# Side-chain replacements in a nanobody against a Pandoraea head-tail adaptor protein

The nanobody covered a surface of the Pandoraea head-tail adaptor protein comprising a partly hydrophobic helical region, strands bearing aromatic and arginine side chains, and an acidic loop. All structures and binding effects were computed, and none was measured experimentally.

Target sequence: MEAIVSPAQQRVIDASITGLRSPSDRAVARGWPRAKQVAEFICRQKALAAFDGKLKGVDRVFLGTDDPNSLSLIRSDKLVGTGQARYDGGWRTFSFECLMDPKTAKVTKFLIAMQAVPSV

Starting nanobody: QVQLVESGGGLVQAGGSLRLSCAASGRISSNQDMGWFRQAPGKEREFVAVVGFFGDYIDYAHSVKGRFTISRDNAKNTVYLQMNSLKPEDTAVYYCAVLRFGRSGDPKYYWGQGTQVTVSS

A model of the two together, with the target as the first chain:
Amino acid sequence: MEAIVSPAQQRVIDASITGLRSPSDRAVARGWPRAKQVAEFICRQKALAAFDGKLKGVDRVFLGTDDPNSLSLIRSDKLVGTGQARYDGGWRTFSFECLMDPKTAKVTKFLIAMQAVPSV
Amino acid sequence: QVQLVESGGGLVQAGGSLRLSCAASGRISSNQDMGWFRQAPGKEREFVAVVGFFGDYIDYAHSVKGRFTISRDNAKNTVYLQMNSLKPEDTAVYYCAVLRFGRSGDPKYYWGQGTQVTVSS
């Protein structure tokens, strides 16, 4: 059962999809589950700053994996899941909570917890 | 498994241009970067360029900035490298790469067979 987004969140998602240049890219994004649309178009914008002071040189963040259960939208106000960050030492897996105000579609808090770096 | 096939390499004089292409097999997830690396004889493979799924993330090695342009056509599962103002130092085998994250989030790079680019002076 797909989670429900707020009207404000739907407007942000729709505007973001309209801004994609390619018709095929727009079709791909329209087909995503709600949790992935929220991750990509609402939450990811705040993910980089969450690493300030925690991991050096973060320049790339992904939210979610190939597992459809890697992202969960809890009502319209919290997205939880796993992600991957590129930093000076390679890639680091993290878990996150993206808290949002449903009335404005703004991210109010983005919290991370990092998994231990694998040996080798 | 992702399989990658590069094309477009060859011999070109310094100052010339080449366009490399790399077609990926199967469907490419939106959580995947595509890019190019190169390896000259006796040297380690080095990063050249990367592009994110929607083209909103692009990065280049400093040595190629301003001369090379990466682009991506998701309808064709293909990434391109336009190489202008080529120098003898650009001579290398160029490898297409796809970064994918598995179920657990572990990063895995998939590589093509490589295409030779040779720039003569």

Numbering is sequential along each chain and follows no antibody scheme. Replaced residues always belong to the binder. Initially, CDR1 lay across target W32 and F62, CDR2 reached the helices and R60, and CDR3 covered W91 and the acidic loop. Each candidate was compared with its parent, the best design up to that point.

## S29K

In CDR1, S29 grazed target D66. Replacement with lysine left computed binding about the same. K29 remained only marginally in contact, suggesting that its charge found no firm partner.

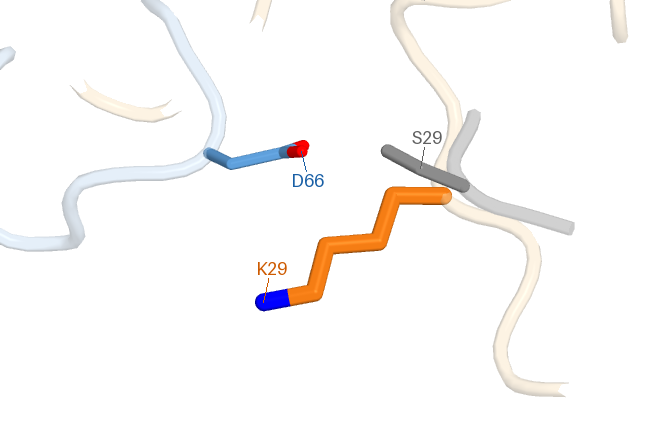
S29K beside target D66, with the old side chain gray, the new one orange and target residues blue. In every panel, a dashed line is a polar contact in that particular model; the discussion ignores those that don't recur across predictions.

## G52L+Y57G+F101N+R103Q

In CDR2, G52 skimmed target R60, while Y57 rested on R60 and hydrogen-bonded to R86. In CDR3, F101 lay against target F62, Q84 and W91, and R103 met D67 and made a backbone hydrogen bond to T65. The candidate ranked far worse. No reliable pose emerged, plausibly because two aromatic anchors were gone, although no single replacement could be blamed.

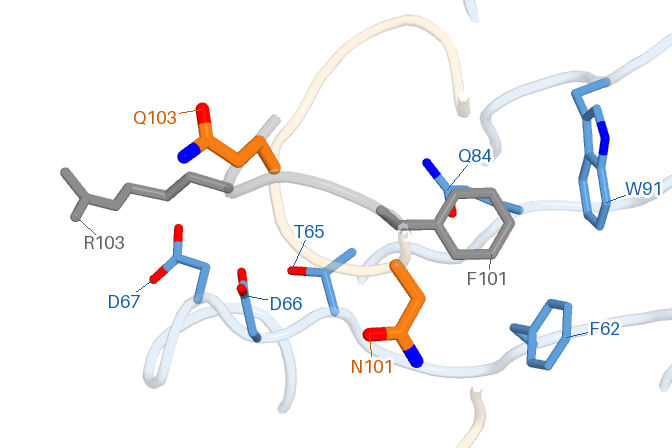
F101N and R103Q with target F62, T65, D66, D67, Q84 and W91.

## F101Y

This replacement added a hydroxyl to the CDR3 ring contacting target F62, Q84 and W91. The modelled interaction got weaker. Tyrosine kept those partners, but binder R103 and Y109 lost their hydrogen bonds to target T65 and W91, respectively. Accommodating the hydroxyl may have disturbed the loop.

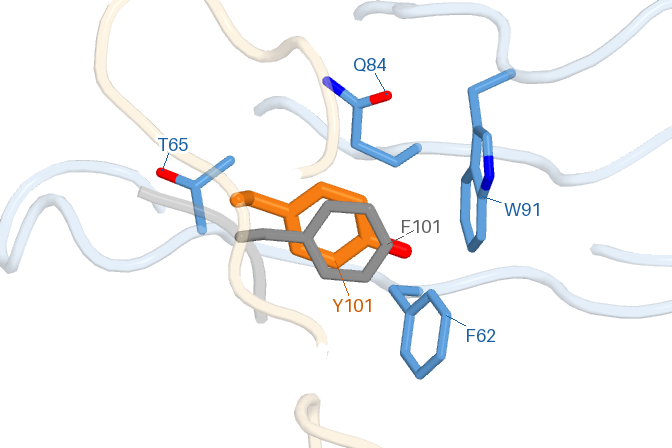
F101Y among target F62, T65, Q84 and W91.

## Y57S+F101S

Serines replaced Y57, which engaged target R60 and R86, and F101, which covered target F62, Q84 and W91. Computed binding went down sharply. The complex could not be modelled with confidence, consistent with small polar groups failing to substitute for one or both rings.

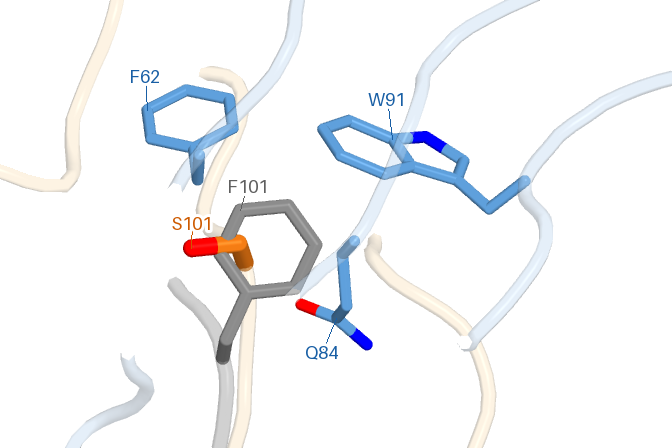
F101S with target F62, Q84 and W91.

## G105R

G105 in CDR3 lightly touched target T65, Q84 and T93. With arginine there, the candidate was inferior by the score. R105 only brushed Q84 and T93, and the hydrogen bonds of binder R103 and Y109 again disappeared. Its bulk probably unsettled CDR3 without adding useful contact.

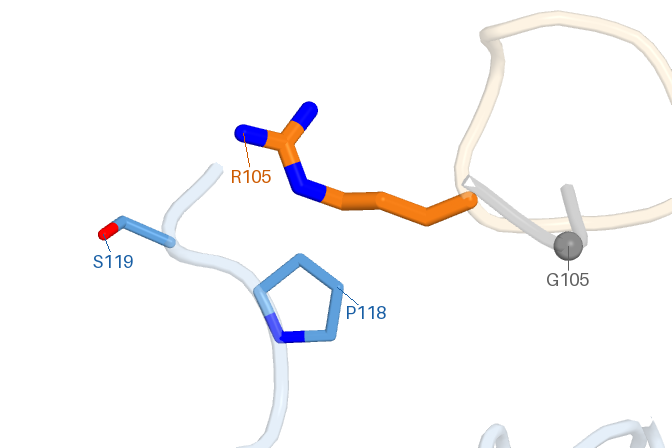
G105R with target P118 and S119, the old binder overlaid on the new pose.

## S29Y

Tyrosine replaced S29 at the fringe of target D66. The prediction put this candidate level with the parent. The ring scarcely reached D66, and binder Y109 lost its hydrogen bond to target W91, suggesting that this bond was dispensable.

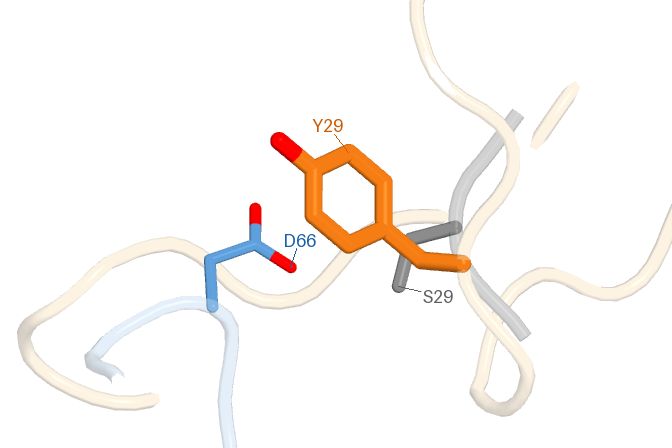
S29Y near target D66.

## G52S

G52, in passing contact with target R60, became serine. The candidate came out ahead in the prediction and became the parent. S52 still only skimmed R60, but binder D59 no longer sat close to target D59. Reduced repulsion between these carboxylates may have helped, as may a stiffer CDR2 backbone.

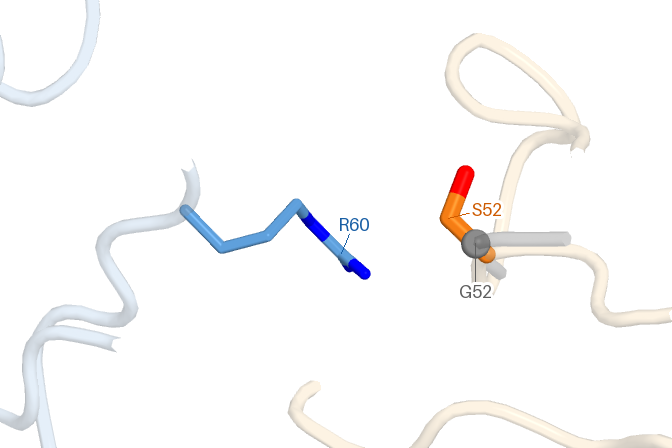
G52S beside target R60.

## R27Y+F54L+F101L+G105S

R27 in CDR1 had no persistent partner, whereas F54 in CDR2 nestled against target L20, D25, W32 and F41. F101 contacted target F62, Q84, W91 and the D66 backbone, and G105 grazed T65, Q84 and T93. Computed binding was essentially unchanged, so the parent was kept.

Y27 brushed target D66, L54 retained its predecessor's partners, L101 lay against target F62 and T65, and S105 made a backbone hydrogen bond to Q84. CDR1 lost hydrogen bonds to target K36 and G64. Leucine thus seemed tolerable at both hydrophobic positions, though gains and losses may have cancelled.

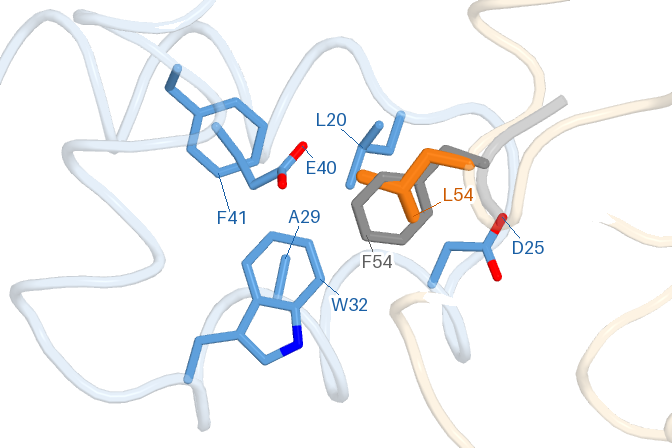
F54L with target L20, D25, A29, W32, E40 and F41.

## N31T+D33L+F53L+Y57W

In CDR1, N31 and D33 both touched target F62, with N31 hydrogen-bonding to the L63 and G64 backbone and D33 forming a salt bridge with R60. In CDR2, F53 met target V28, and Y57 engaged R60 and R86. The modelled interaction got stronger, and all four replacements were carried forward.

In a shifted pose, T31 had no stable partner, L33 contacted target F62 and W91, and L53 reached W32. W57 spread over target D59, R60, F62 and R86, hydrogen-bonding to that aspartate. Broader hydrophobic coverage of the strands may have outweighed the lost polar bonds, but individual contributions were not separated.

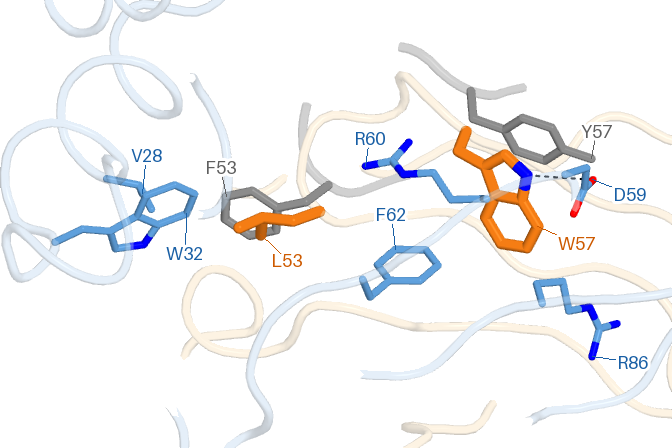
Y57W and F53L with target V28, W32, D59, R60, F62 and R86.

## S29F

In the new parent, S29 lightly touched target V28. Phenylalanine ranked about equally. It grazed target D66 while neighbouring CDR1 contacts rearranged. As with lysine and tyrosine, the side chain appeared too peripheral to matter.

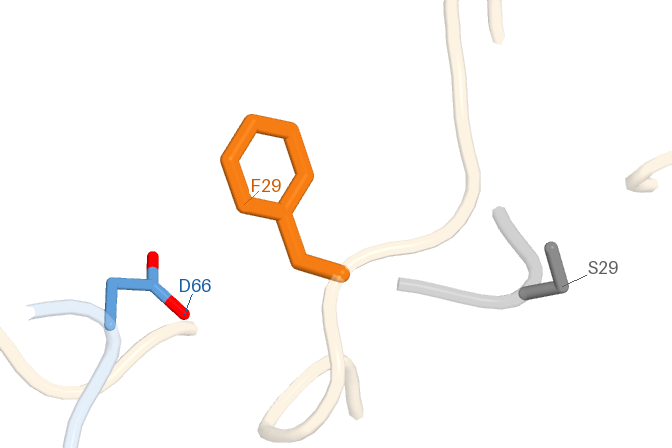
S29F near target D66, the old binder overlaid on the new pose.

## F54E+D56T+R100I+P107F

F54 sat against target L20, D25, V28 and W32, and D56, also in CDR2, formed salt bridges with target R44 and R60 near E40. In CDR3, R100 paired with target D66 and P107 skimmed W91. The candidate fell far behind in the prediction. No dependable pose was obtained. Placing a charge in a largely hydrophobic site and removing salt bridges were both plausible causes.

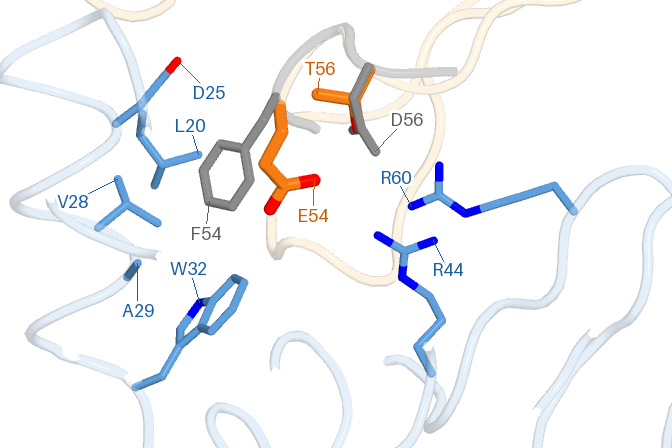
F54E and D56T overlaid on the parent's pose, with target L20, D25, V28, A29, W32, R44 and R60.

## R103E+P107I

These CDR3 residues made only glancing contacts, R103 with target D67 and P107 with target W91. The candidate was superior by the score and became the parent.

E103 lay against target D66 and D67, and I107 against Q84 and W91. Binder S30 regained target W32, while binder T31 met T65 and hydrogen-bonded to D66. Closer packing by isoleucine was a possible cause, although the replacements were not tested separately. Charge did not explain a benefit from glutamate beside two aspartates.

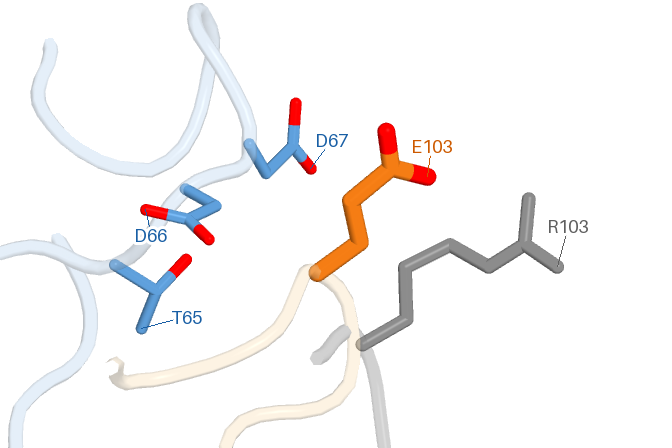
R103E beside target T65, D66 and D67.

## S29D+D56S

S29 bordered target D66, and D56 bridged target R44 and R60. Together, the replacements made the modelled interaction much weaker. S56 offered only a hydrogen bond to R60, D29 brushed target V28 and W32, and binder S30 and T31 lost their contacts. The missing salt bridges were a likely cause, but repulsion between D29 and the target's acidic loop may also have displaced CDR1.

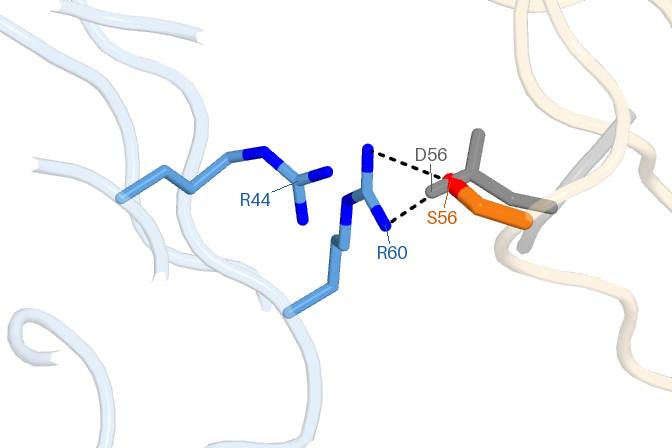
D56S with target R44 and R60.

## T31I+L53F

T31 contacted target T65 and hydrogen-bonded to D66, while L53 leaned on target W32. This pair of replacements ranked worse. I31 found no lasting partner, F53 returned to target V28, and binder F54 lost V28 and A29. Removal of the threonine hydroxyl, competition between adjacent rings, or both could account for the result.

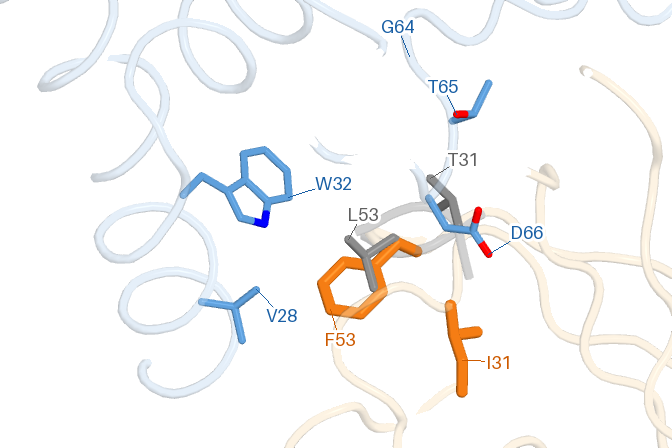
L53F and T31I with target V28, W32, G64, T65 and D66.

## W57F

W57 spanned target D59, R60, F62 and R86, with a hydrogen bond to the aspartate. With phenylalanine, computed binding went down steeply. The smaller ring lost that bond and the F62 contact, and CDR3 lost contacts with target D66 and Q84. Both the reach of the indole and its NH donor probably mattered.

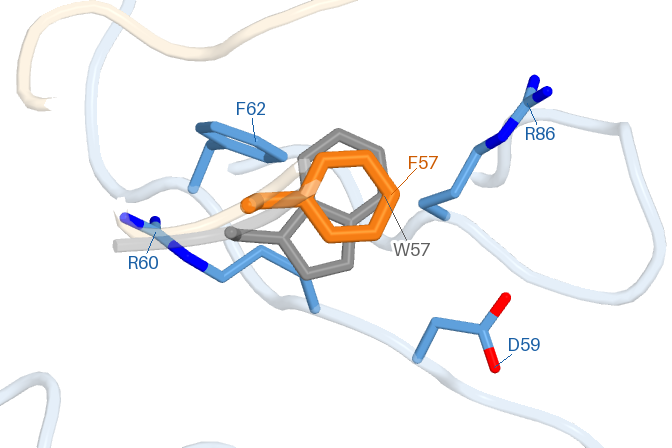
W57F against target D59, R60, F62 and R86.

## L33D+W57Y

Starting residues were restored at L33, which touched target F62 and W91, and W57, which covered target D59, R60, F62 and R86. The candidate came out behind in the prediction. D33 recovered its salt bridge with R60, and Y57 its contacts with R60 and R86, but neither reached F62. Covering that ring appeared more valuable than the restored polar bonds.

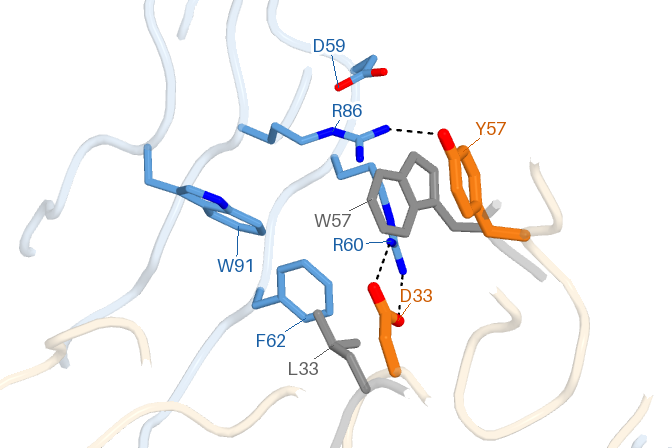
W57Y and L33D with target D59, R60, F62, R86 and W91.

## I107T

I107 in CDR3 rested against target Q84 and W91. The threonine candidate was markedly inferior by the score. T107 retained only W91, binder E103 sat near the like charge of target D67, and binder S30 and T31 lost their contacts. The larger, nonpolar isoleucine seemed to support the interface beyond its own site.

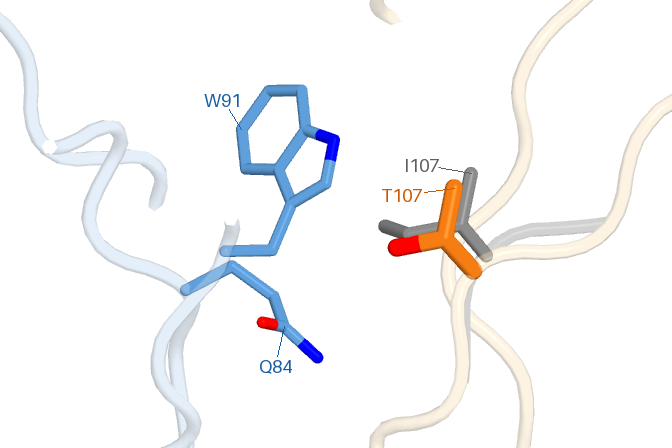
I107T beside target Q84 and W91.

## G52S+N31T+D33L+F53L+Y57W+R103E+P107I

The best design combined these replacements. It ranked far better than the starting nanobody, and its interface was predicted with confidence.

Final nanobody: QVQLVESGGGLVQAGGSLRLSCAASGRISSTQLMGWFRQAPGKEREFVAVVSLFGDWIDYAHSVKGRFTISRDNAKNTVYLQMNSLKPEDTAVYYCAVLRFGESGDIKYYWGQGTQVTVSS

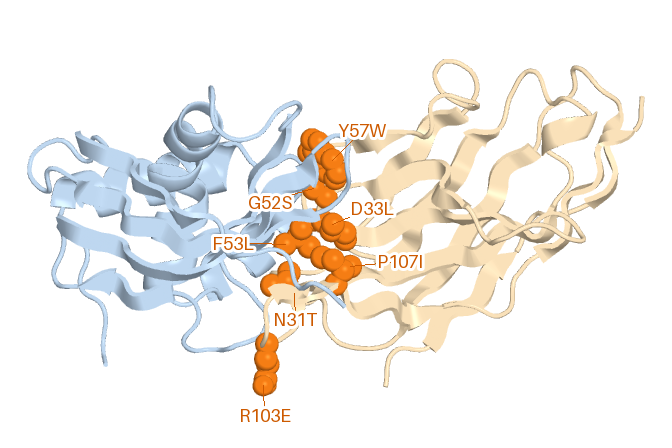
The final complex, with the target pale blue, the binder pale orange and side chains differing from the start as orange spheres.

## What the predictions favored

The predictions favored hydrophobic coverage of target F62 and W91. Single replacements gave the clearest support to tryptophan at binder position 57, isoleucine at 107 and phenylalanine at 101, and also favored serine over glycine at 52.

Combined replacements pointed, less directly, to leucine at binder positions 33 and 53, a hydrophobic residue at 54 against target L20 and W32, aspartate at 56 for target R44 and R60, and threonine at 31 for target D66. Glutamate at 103 was retained without separate evidence of benefit.

Binder position 29 accepted lysine or aromatic residues without predicted gain. The models argued against small polar residues at the hydrophobic anchors, tyrosine at 101 and arginine at 105, and against combinations that put a charge at 54 or removed the carboxylate at 56.